Substitutions in a minibinder against a Blastomyces Kp4 domain protein

The binder covers a surface made of a helix and neighbouring loops on the killer toxin Kp4 domain-containing protein from Blastomyces. This surface mixes hydrophobic side chains with polar and charged ones. The binder is a helical miniprotein of 72 residues. All structures and changes in binding described here are computed, and none is measured.

Target sequence: MKITTILSTAALALLSTSTSTTALGTNCRGKDECNTTGCQLSELEATIARMPTYKKFKPGQEIACCTPGTPNGNGNGNGNGRGRLCAYTQHTNSEIPVLQLRHYVRGLYRHGCRRCGSFAFDGRDVFNGELTVDYRG

Starting binder: MIRFNENGERPSRAFLRRMKRRYRRRGERLGFSEEGLAALDDMQEDLWELEPGLTEESFQEVMDSVVKAMAQ

Backbone model:
Amino acid sequence: MKITTILSTAALALLSTSTSTTALGTNCRGKDECNTTGCQLSELEATIARMPTYKKFKPGQEIACCTPGTPNGNGNGNGNGRGRLCAYTQHTNSEIPVLQLRHYVRGLYRHGCRRCGSFAFDGRDVFNGELTVDYRG
Amino acid sequence: MIRFNENGERPSRAFLRRMKRRYRRRGERLGFSEEGLAALDDMQEDLWELEPGLTEESFQEVMDSVVKAMAQ
Repeated sequence: MKITTILSTAALALLSTSTSTTALGTNCRGKDECNTTGCQLSELEATIARMPTYKKFKPGQEIACCTPGTPNGNGNGNGNGRGRLCAYTQHTNSEIPVLQLRHYVRGLYRHGCRRCGSFAFDGRDVFNGELTVDYRG
Repeated sequence: MIRFNENGERPSRAFLRRMKRRYRRRGERLGFSEEGLAALDDMQEDLWELEPGLTEESFQEVMDSVVKAMAQ
């Protein structure tokens, strides 16, 4: 009975898998390519830390990316990398100021993430808003 | 030599403690987890430390906006 109710809700959008309950909160998951760019989360954090605190980003807008390139160029390169590691928000309708984004990126690092991850705004469920760091090709 | 805020202006530490309690209670009512509540605490500390022209009103305006975005 309860499973049927959950299936009804999951049919709308939520359930990422049917096999096991995945953590809906802050996590370090991402595409397999997260390790191919040579970028680390700390590079994105440093980029965001140089921005004005009052600057805002729209839902899904790329906040910061490591540029494609060779590992020795830290992603600023001639295109030997397959893509970029980027930070952006998901599951929100709000413009988010840099003040918040800095804390979310630091929150990922504090959680143990070093490359990719998602920080739930409320610390509980990414579908209520999240900062995402993931590979983008 | 009396330049009390040469290193930055801030509301009192007692004010900061009150705000952390207030926003924690609001976050709990809104269903934020421990991680979300910790982020609220951290943002309040950083806002309090980093903004030299901060007033009690502007602190609350910023943090209300933060909570509103988190509660989406």

At the start, the binder's second helix lays M43, D46 and L47 against the target helix that carries L99, Q100, H103 and R106. The binder loop from G31 to S33 meets target D122, G123 and R124, while the binder's third helix and tail reach target Q100, F121 and S94. Each variant is made from the current lead, the best design so far, and compared with it.

The first variant combines E35→D, D46→E, V66→A and Q72→I. Binder E35 only grazes the target, D46 hydrogen-bonds to target H103 and forms a salt bridge with target R106, V66 rests on target Q100, and Q72 hydrogen-bonds to target S94. Under this variant, interaction is predicted to be strongly disfavoured. The binder cannot be placed reliably, so there are no new contacts to interpret, and no single substitution can be blamed.

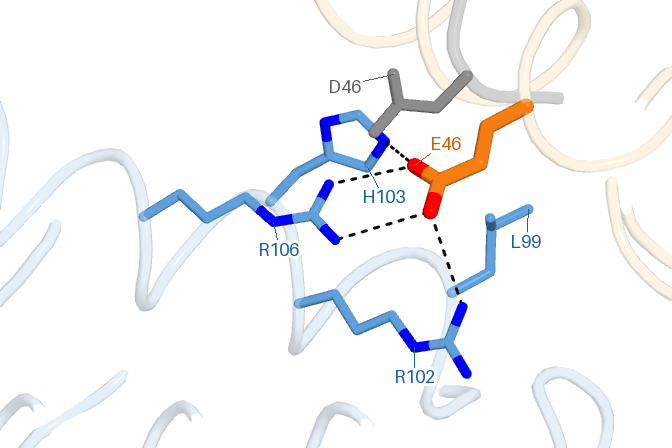
Binder D46→E with target L99, R102, H103 and R106, showing the old side chain in gray, the new one in orange and the target's residues in blue. Only one of the repeated predictions is pictured each time, with dashes for its possible hydrogen bonds; only those that persist from model to model count as bonds in the text.

A69→S alters a third-helix alanine that lies lightly against target S94, I96, Q100 and F121. The prediction places it above the starting design, and it becomes the current lead. The serine hydrogen-bonds to target Q100, and binder D42 gains packing against target H103. A hydroxyl probably suits this spot because it gives the glutamine's amide a partner while adding little bulk.

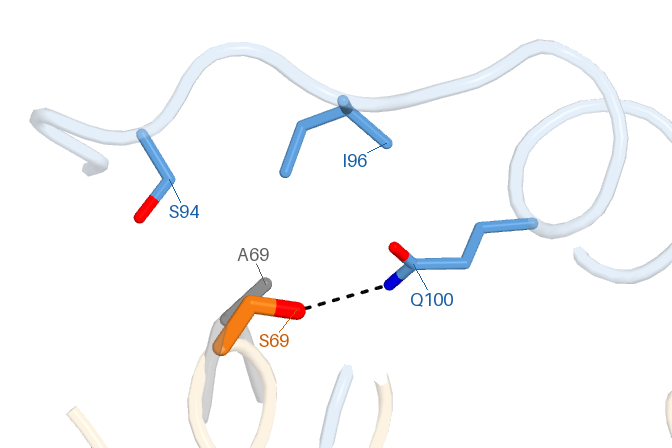
Binder A69→S with target S94, I96 and Q100.

M1→Q replaces the binder's first residue, which has no lasting contact with the target. The substitution enhances predicted affinity and is carried forward. The glutamine makes no steady contact either, although binder E35 gains packing against target F119 and binder S33 loses it against target R124. These distant shifts do not clearly explain the gain.

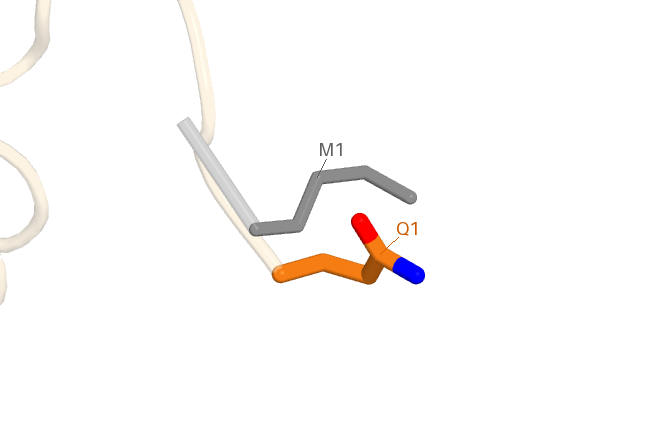
Binder M1→Q, with no target residue near enough to draw.

E9→A, K20→M, E35→A and Q44→M come together. Of these binder residues only E35 engages the target: in the current lead it hydrogen-bonds to target T26 and H111 and lies against H111 and F119. This variant is expected to bind much more loosely. Alanine at 35 merely brushes target G123, the other new residues stay out of contact, and binder D46 loses a salt bridge to target R102. Removing the glutamate is the likeliest cause, though this variant cannot establish that.

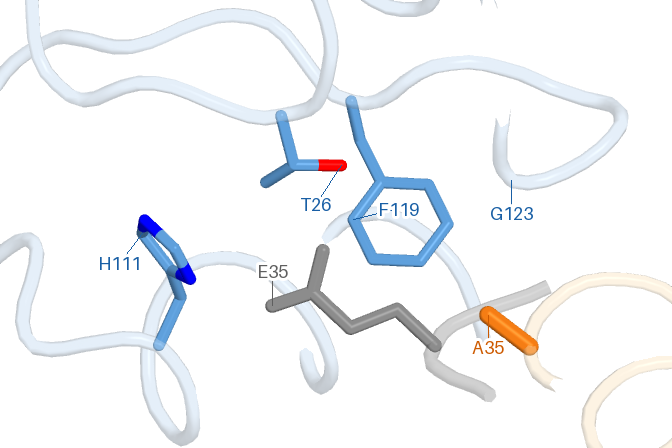
Binder E35→A with target T26, H111, F119 and G123.

M70→Q replaces a third-helix methionine that packs against target F121. The change badly hurts predicted binding, and no dependable bound arrangement emerges. Glutamine is close to methionine in size, but its polar amide is costly to bury, so it is probably a poor partner for the phenylalanine ring.

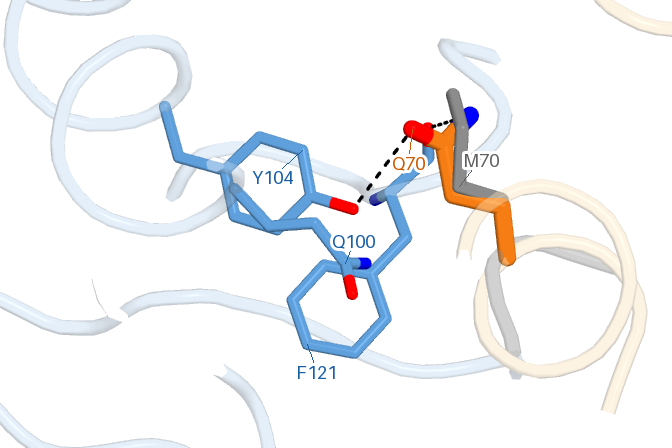
Binder M70→Q with target Q100, Y104 and F121.

G31→S, F32→K, S33→R and E35→M rewrite the binder loop and the start of the second helix. The backbones of G31 and S33 hydrogen-bond to target R124 and D122 respectively, F32 leans on target D122, and E35 bonds to target T26 and H111. Under this variant, modelled interaction is heavily disfavoured, and the binder's placement becomes uncertain. New positive charges near target R124, a changed loop shape or the missing glutamate could each contribute.

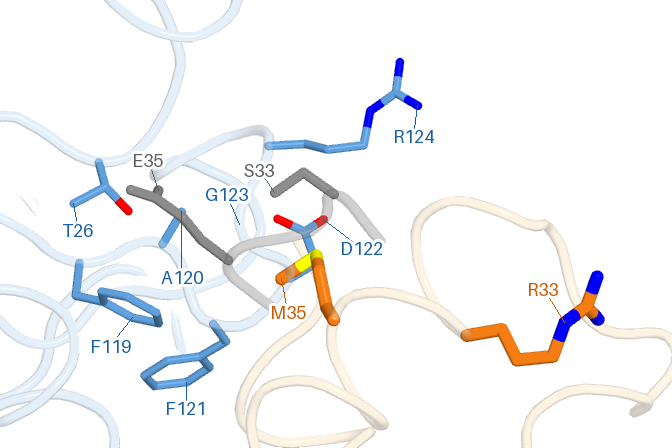
Binder E35→M and S33→R, laid onto the earlier design's pose, with target T26, F119, A120, F121, D122, G123 and R124.

E35→A now appears alone, at the residue that touches target T26, H111 and F119. The calculation puts it far below the current lead. The alanine holds no steady contact, presumably because it is too short and has no hydrogen-bonding group on its side chain. In this background, this substitution is enough to cause a large predicted loss.

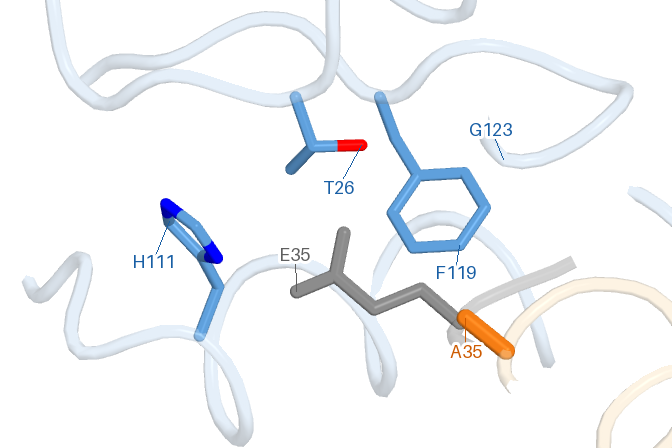
Binder E35→A beside target T26, H111, F119 and G123.

Another variant joins E35→A to E6→K, K20→R and Q44→M. Again, only E35 of the replaced binder residues touches the target, at T26, H111 and F119. The substitutions sharply reduce computed affinity. The alanine just skims target F119 and G123, and the other new residues find no partners. They evidently fail to make up for E35→A.

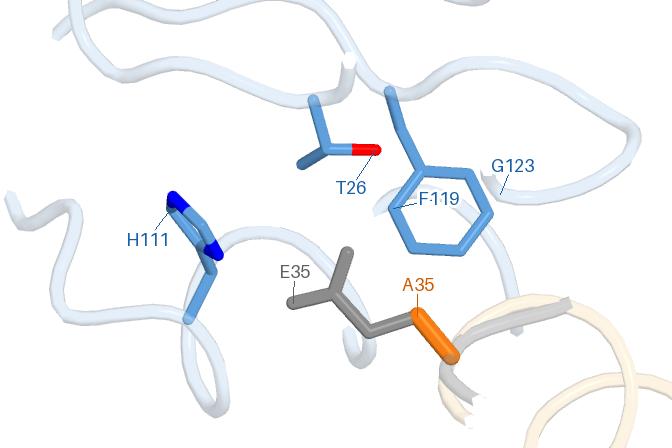
Binder E35→A and target residues T26, H111, F119 and G123.

L47→I and E51→L act around the far end of the second helix, where binder L47 packs against target L99 and binder E51 hydrogen-bonds to target T53. With this pair, the binder is predicted to hold the target more loosely. Isoleucine still meets target L99, but the new leucine trades the hydrogen bond for packing against target Y54, and binder D46 loses its salt bridge to target R102. The lost polar contacts may outweigh the new packing, though the two substitutions are not separated.

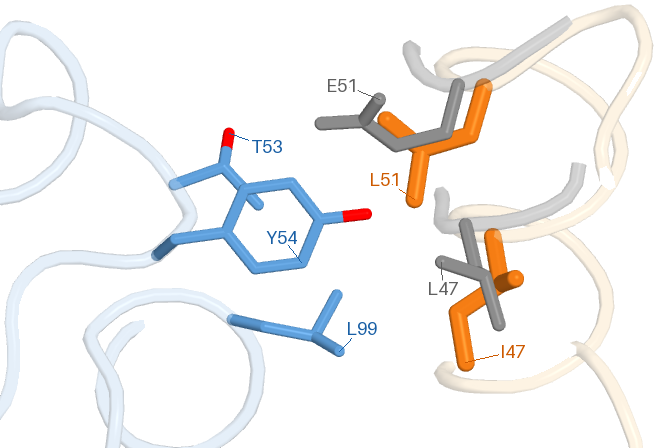
Binder E51→L and L47→I with target T53, Y54 and L99.

F32→Y adds a hydroxyl to the binder ring that rests on target D122. The change greatly hurts modelled binding. Tyrosine keeps that packing, yet binder Q72 loses its hydrogen bonds to target H91 and T92 and its packing against T92. The hydroxyl may shift how the binder sits, but the local contacts do not explain the loss.

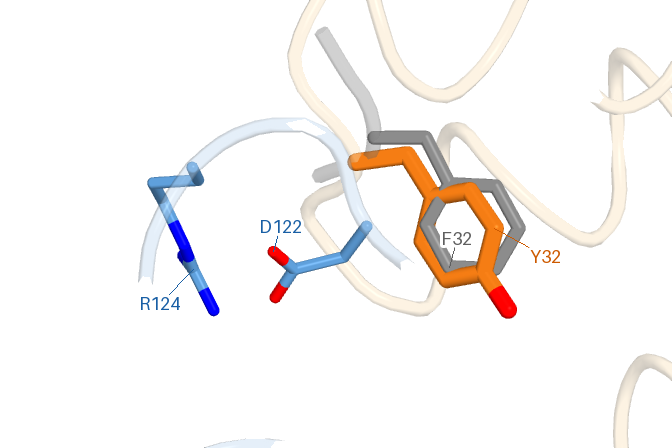
Binder F32→Y with target D122 and R124.

E35→L, D46→T, E51→N and Q72→K all alter polar interface residues of the binder. E35 bonds to target T26 and H111, D46 to target R102, H103 and R106, E51 to target T53, and Q72 to target H91, T92, N93 and N128. Under this variant, predicted interaction is essentially unaffected, and the current lead stays.

Binder L35 has no steady contact, T46 packs against target L99, N51 keeps the bond to target T53, and K72 rests on target N128. The binder loop loses contacts with target D122 and R124, while binder F4 gains packing against target Y54. The new packing may offset the losses, so the need for E35 seems to depend on the rest of the interface.

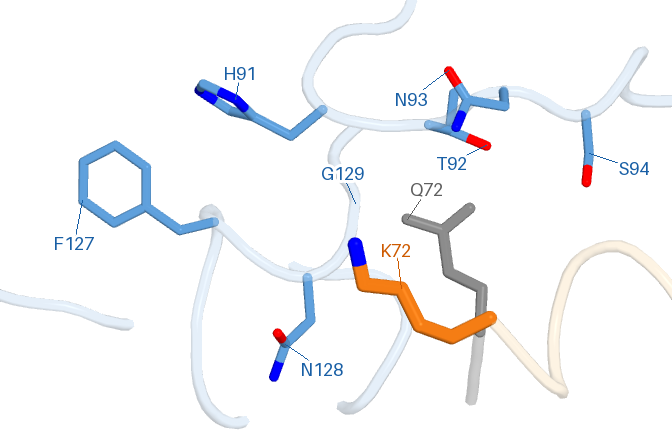
Binder Q72→K with target H91, T92, N93, S94, F127, N128 and G129.

D41→E and Q44→A change second-helix residues that have no stable target contact. The prediction ranks the pair above the current lead, and both are kept. Neither new residue engages the target, but binder F4 now packs against target Y54 and binder A39 against target H103. The binder loop's contacts with target D122 rearrange, and binder E35 loses its bond to target T26. Glutamate and alanine both favour helices, so an indirect effect through the helix is plausible.

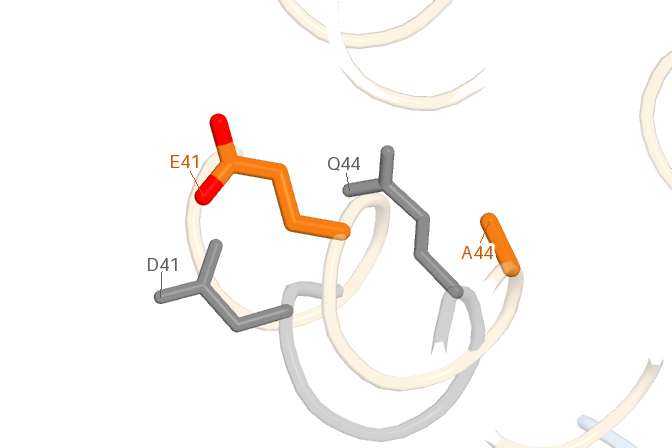
Binder D41→E and Q44→A, with no target residue near enough to draw.

N7→G, P11→L, D46→E and T55→S follow. Among these binder residues only D46 contacts the target, now through a salt bridge to target R106. The substitutions enhance predicted affinity, and all pass into the current lead. Binder E46 forms salt bridges with target R102 and R106 and packs against target L99, while the other new residues make no steady contact.

Glutamate's extra methylene probably provides both reach and a little hydrophobic surface. Still, D46→E is not isolated here, and it also belongs to the first variant, which fares poorly with different companions.

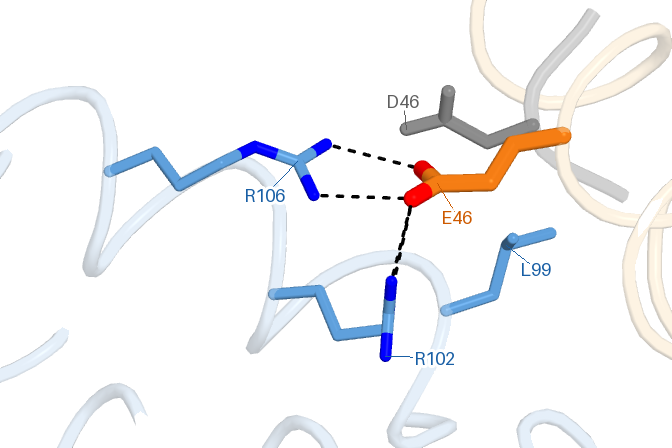
Binder D46→E with target L99, R102 and R106.

F4→H and E46→I replace the binder ring that lies against target Y54 and the glutamate that meets target L99, R102 and R106. This variant is expected to bind far more loosely. Histidine loses the contact with target Y54, and isoleucine keeps only the packing against target L99. Either the lost aromatic contact or the lost salt bridges could be responsible, or both.

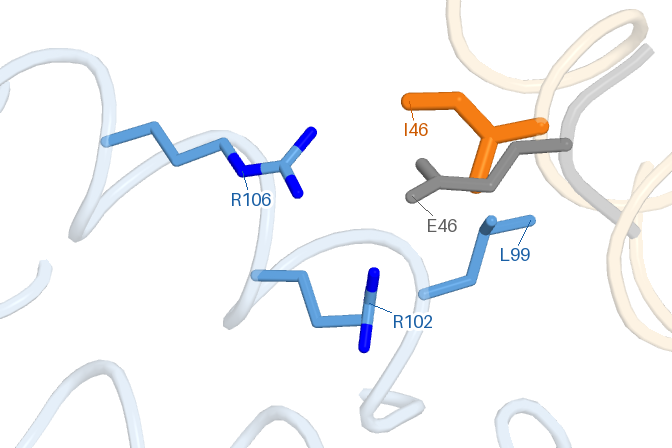
Binder E46→I with target L99, R102 and R106.

M43→I alters the second-helix residue nestled against target L99, Q100 and H103. The change is about neutral for computed binding and is not kept. Isoleucine touches the same residues, suggesting that either hydrophobic side chain can fill this site. Elsewhere, the binder loop regains contacts with target D122 and G123, while binder F4 loses target Y54 and binder E51 loses its hydrogen bonds to target T53.

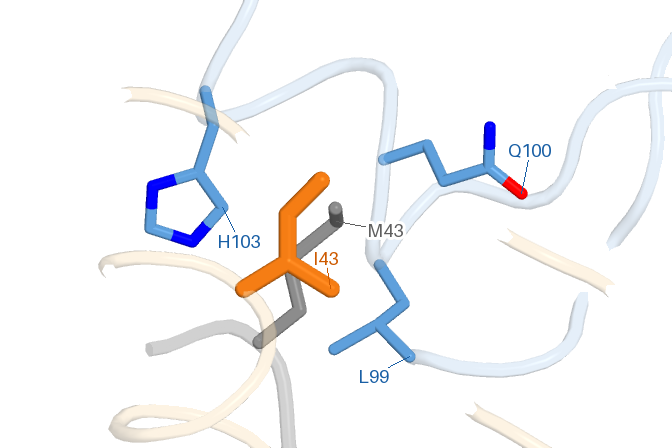
Binder M43→I with target L99, Q100 and H103.

Q72→V replaces the binder's terminal glutamine, which hydrogen-bonds to target T92 and S94 and to the backbone of target H91 and N128. Under this variant, interaction is predicted to be about the same, so the glutamine stays. Valine makes only glancing contact with target N128. Hydrogen bonds at a mobile chain end may be worth little, since water can satisfy the same groups.

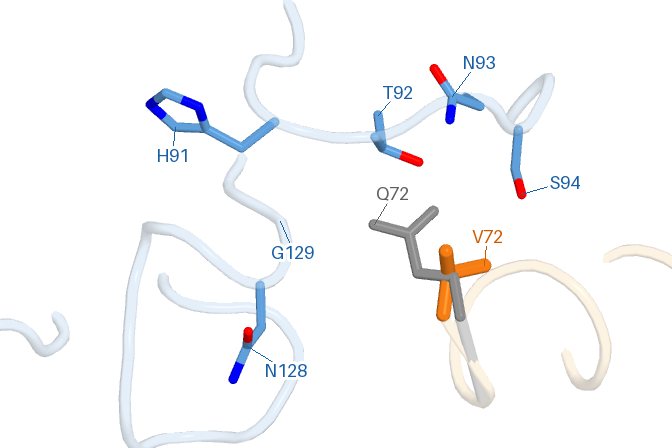
Binder Q72→V with target H91, T92, N93, S94, N128 and G129.

I2→P changes a binder loop residue that packs against target Y54. The calculation places it level with the current lead, which is retained. Proline also lies against that tyrosine, so a compact nonpolar side chain appears sufficient here.

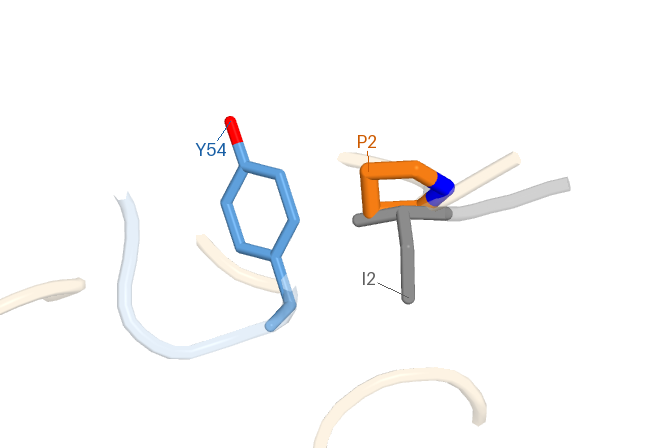
Binder I2→P with target Y54.

The best design overall carries M1→Q, N7→G, P11→L, D41→E, Q44→A, D46→E, T55→S and A69→S. It is predicted to bind far better than the start, and its interface is modelled with confidence.

Final binder: QIRFNEGGERLSRAFLRRMKRRYRRRGERLGFSEEGLAALEDMAEELWELEPGLSEESFQEVMDSVVKSMAQ

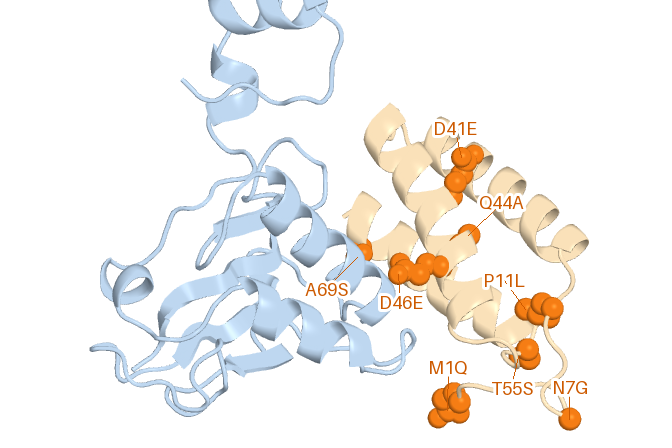
The whole final complex, with the target in pale blue, the binder in pale orange and the side chains that differ from the start as orange spheres.

The predictions favour a binder that covers the target helix with hydrophobic side chains and places polar partners beside them. Binder M43, L47 and V66 cover target L99, Q100 and H103 between them, with isoleucine tolerated at 43. Serine at 69 pairs with target Q100, and glutamate at 46 appears well suited to target R102 and R106. Near target Y54, the best design has nonpolar binder residues at 2, 4 and 62, and a hydrogen-bonding side chain at 51 for target T53. Helix-favouring residues at binder positions 41 and 44 may help indirectly, whereas position 72 can give up its hydrogen bonds at little predicted cost.

The clearest substitutions to avoid are F32→Y, E35→A and M70→Q. Each alone causes a large predicted loss in an earlier lead, even though none of these positions is among the final design's steady contacts. The predictions therefore favour keeping phenylalanine at 32, glutamate at 35 and the hydrophobic methionine at 70.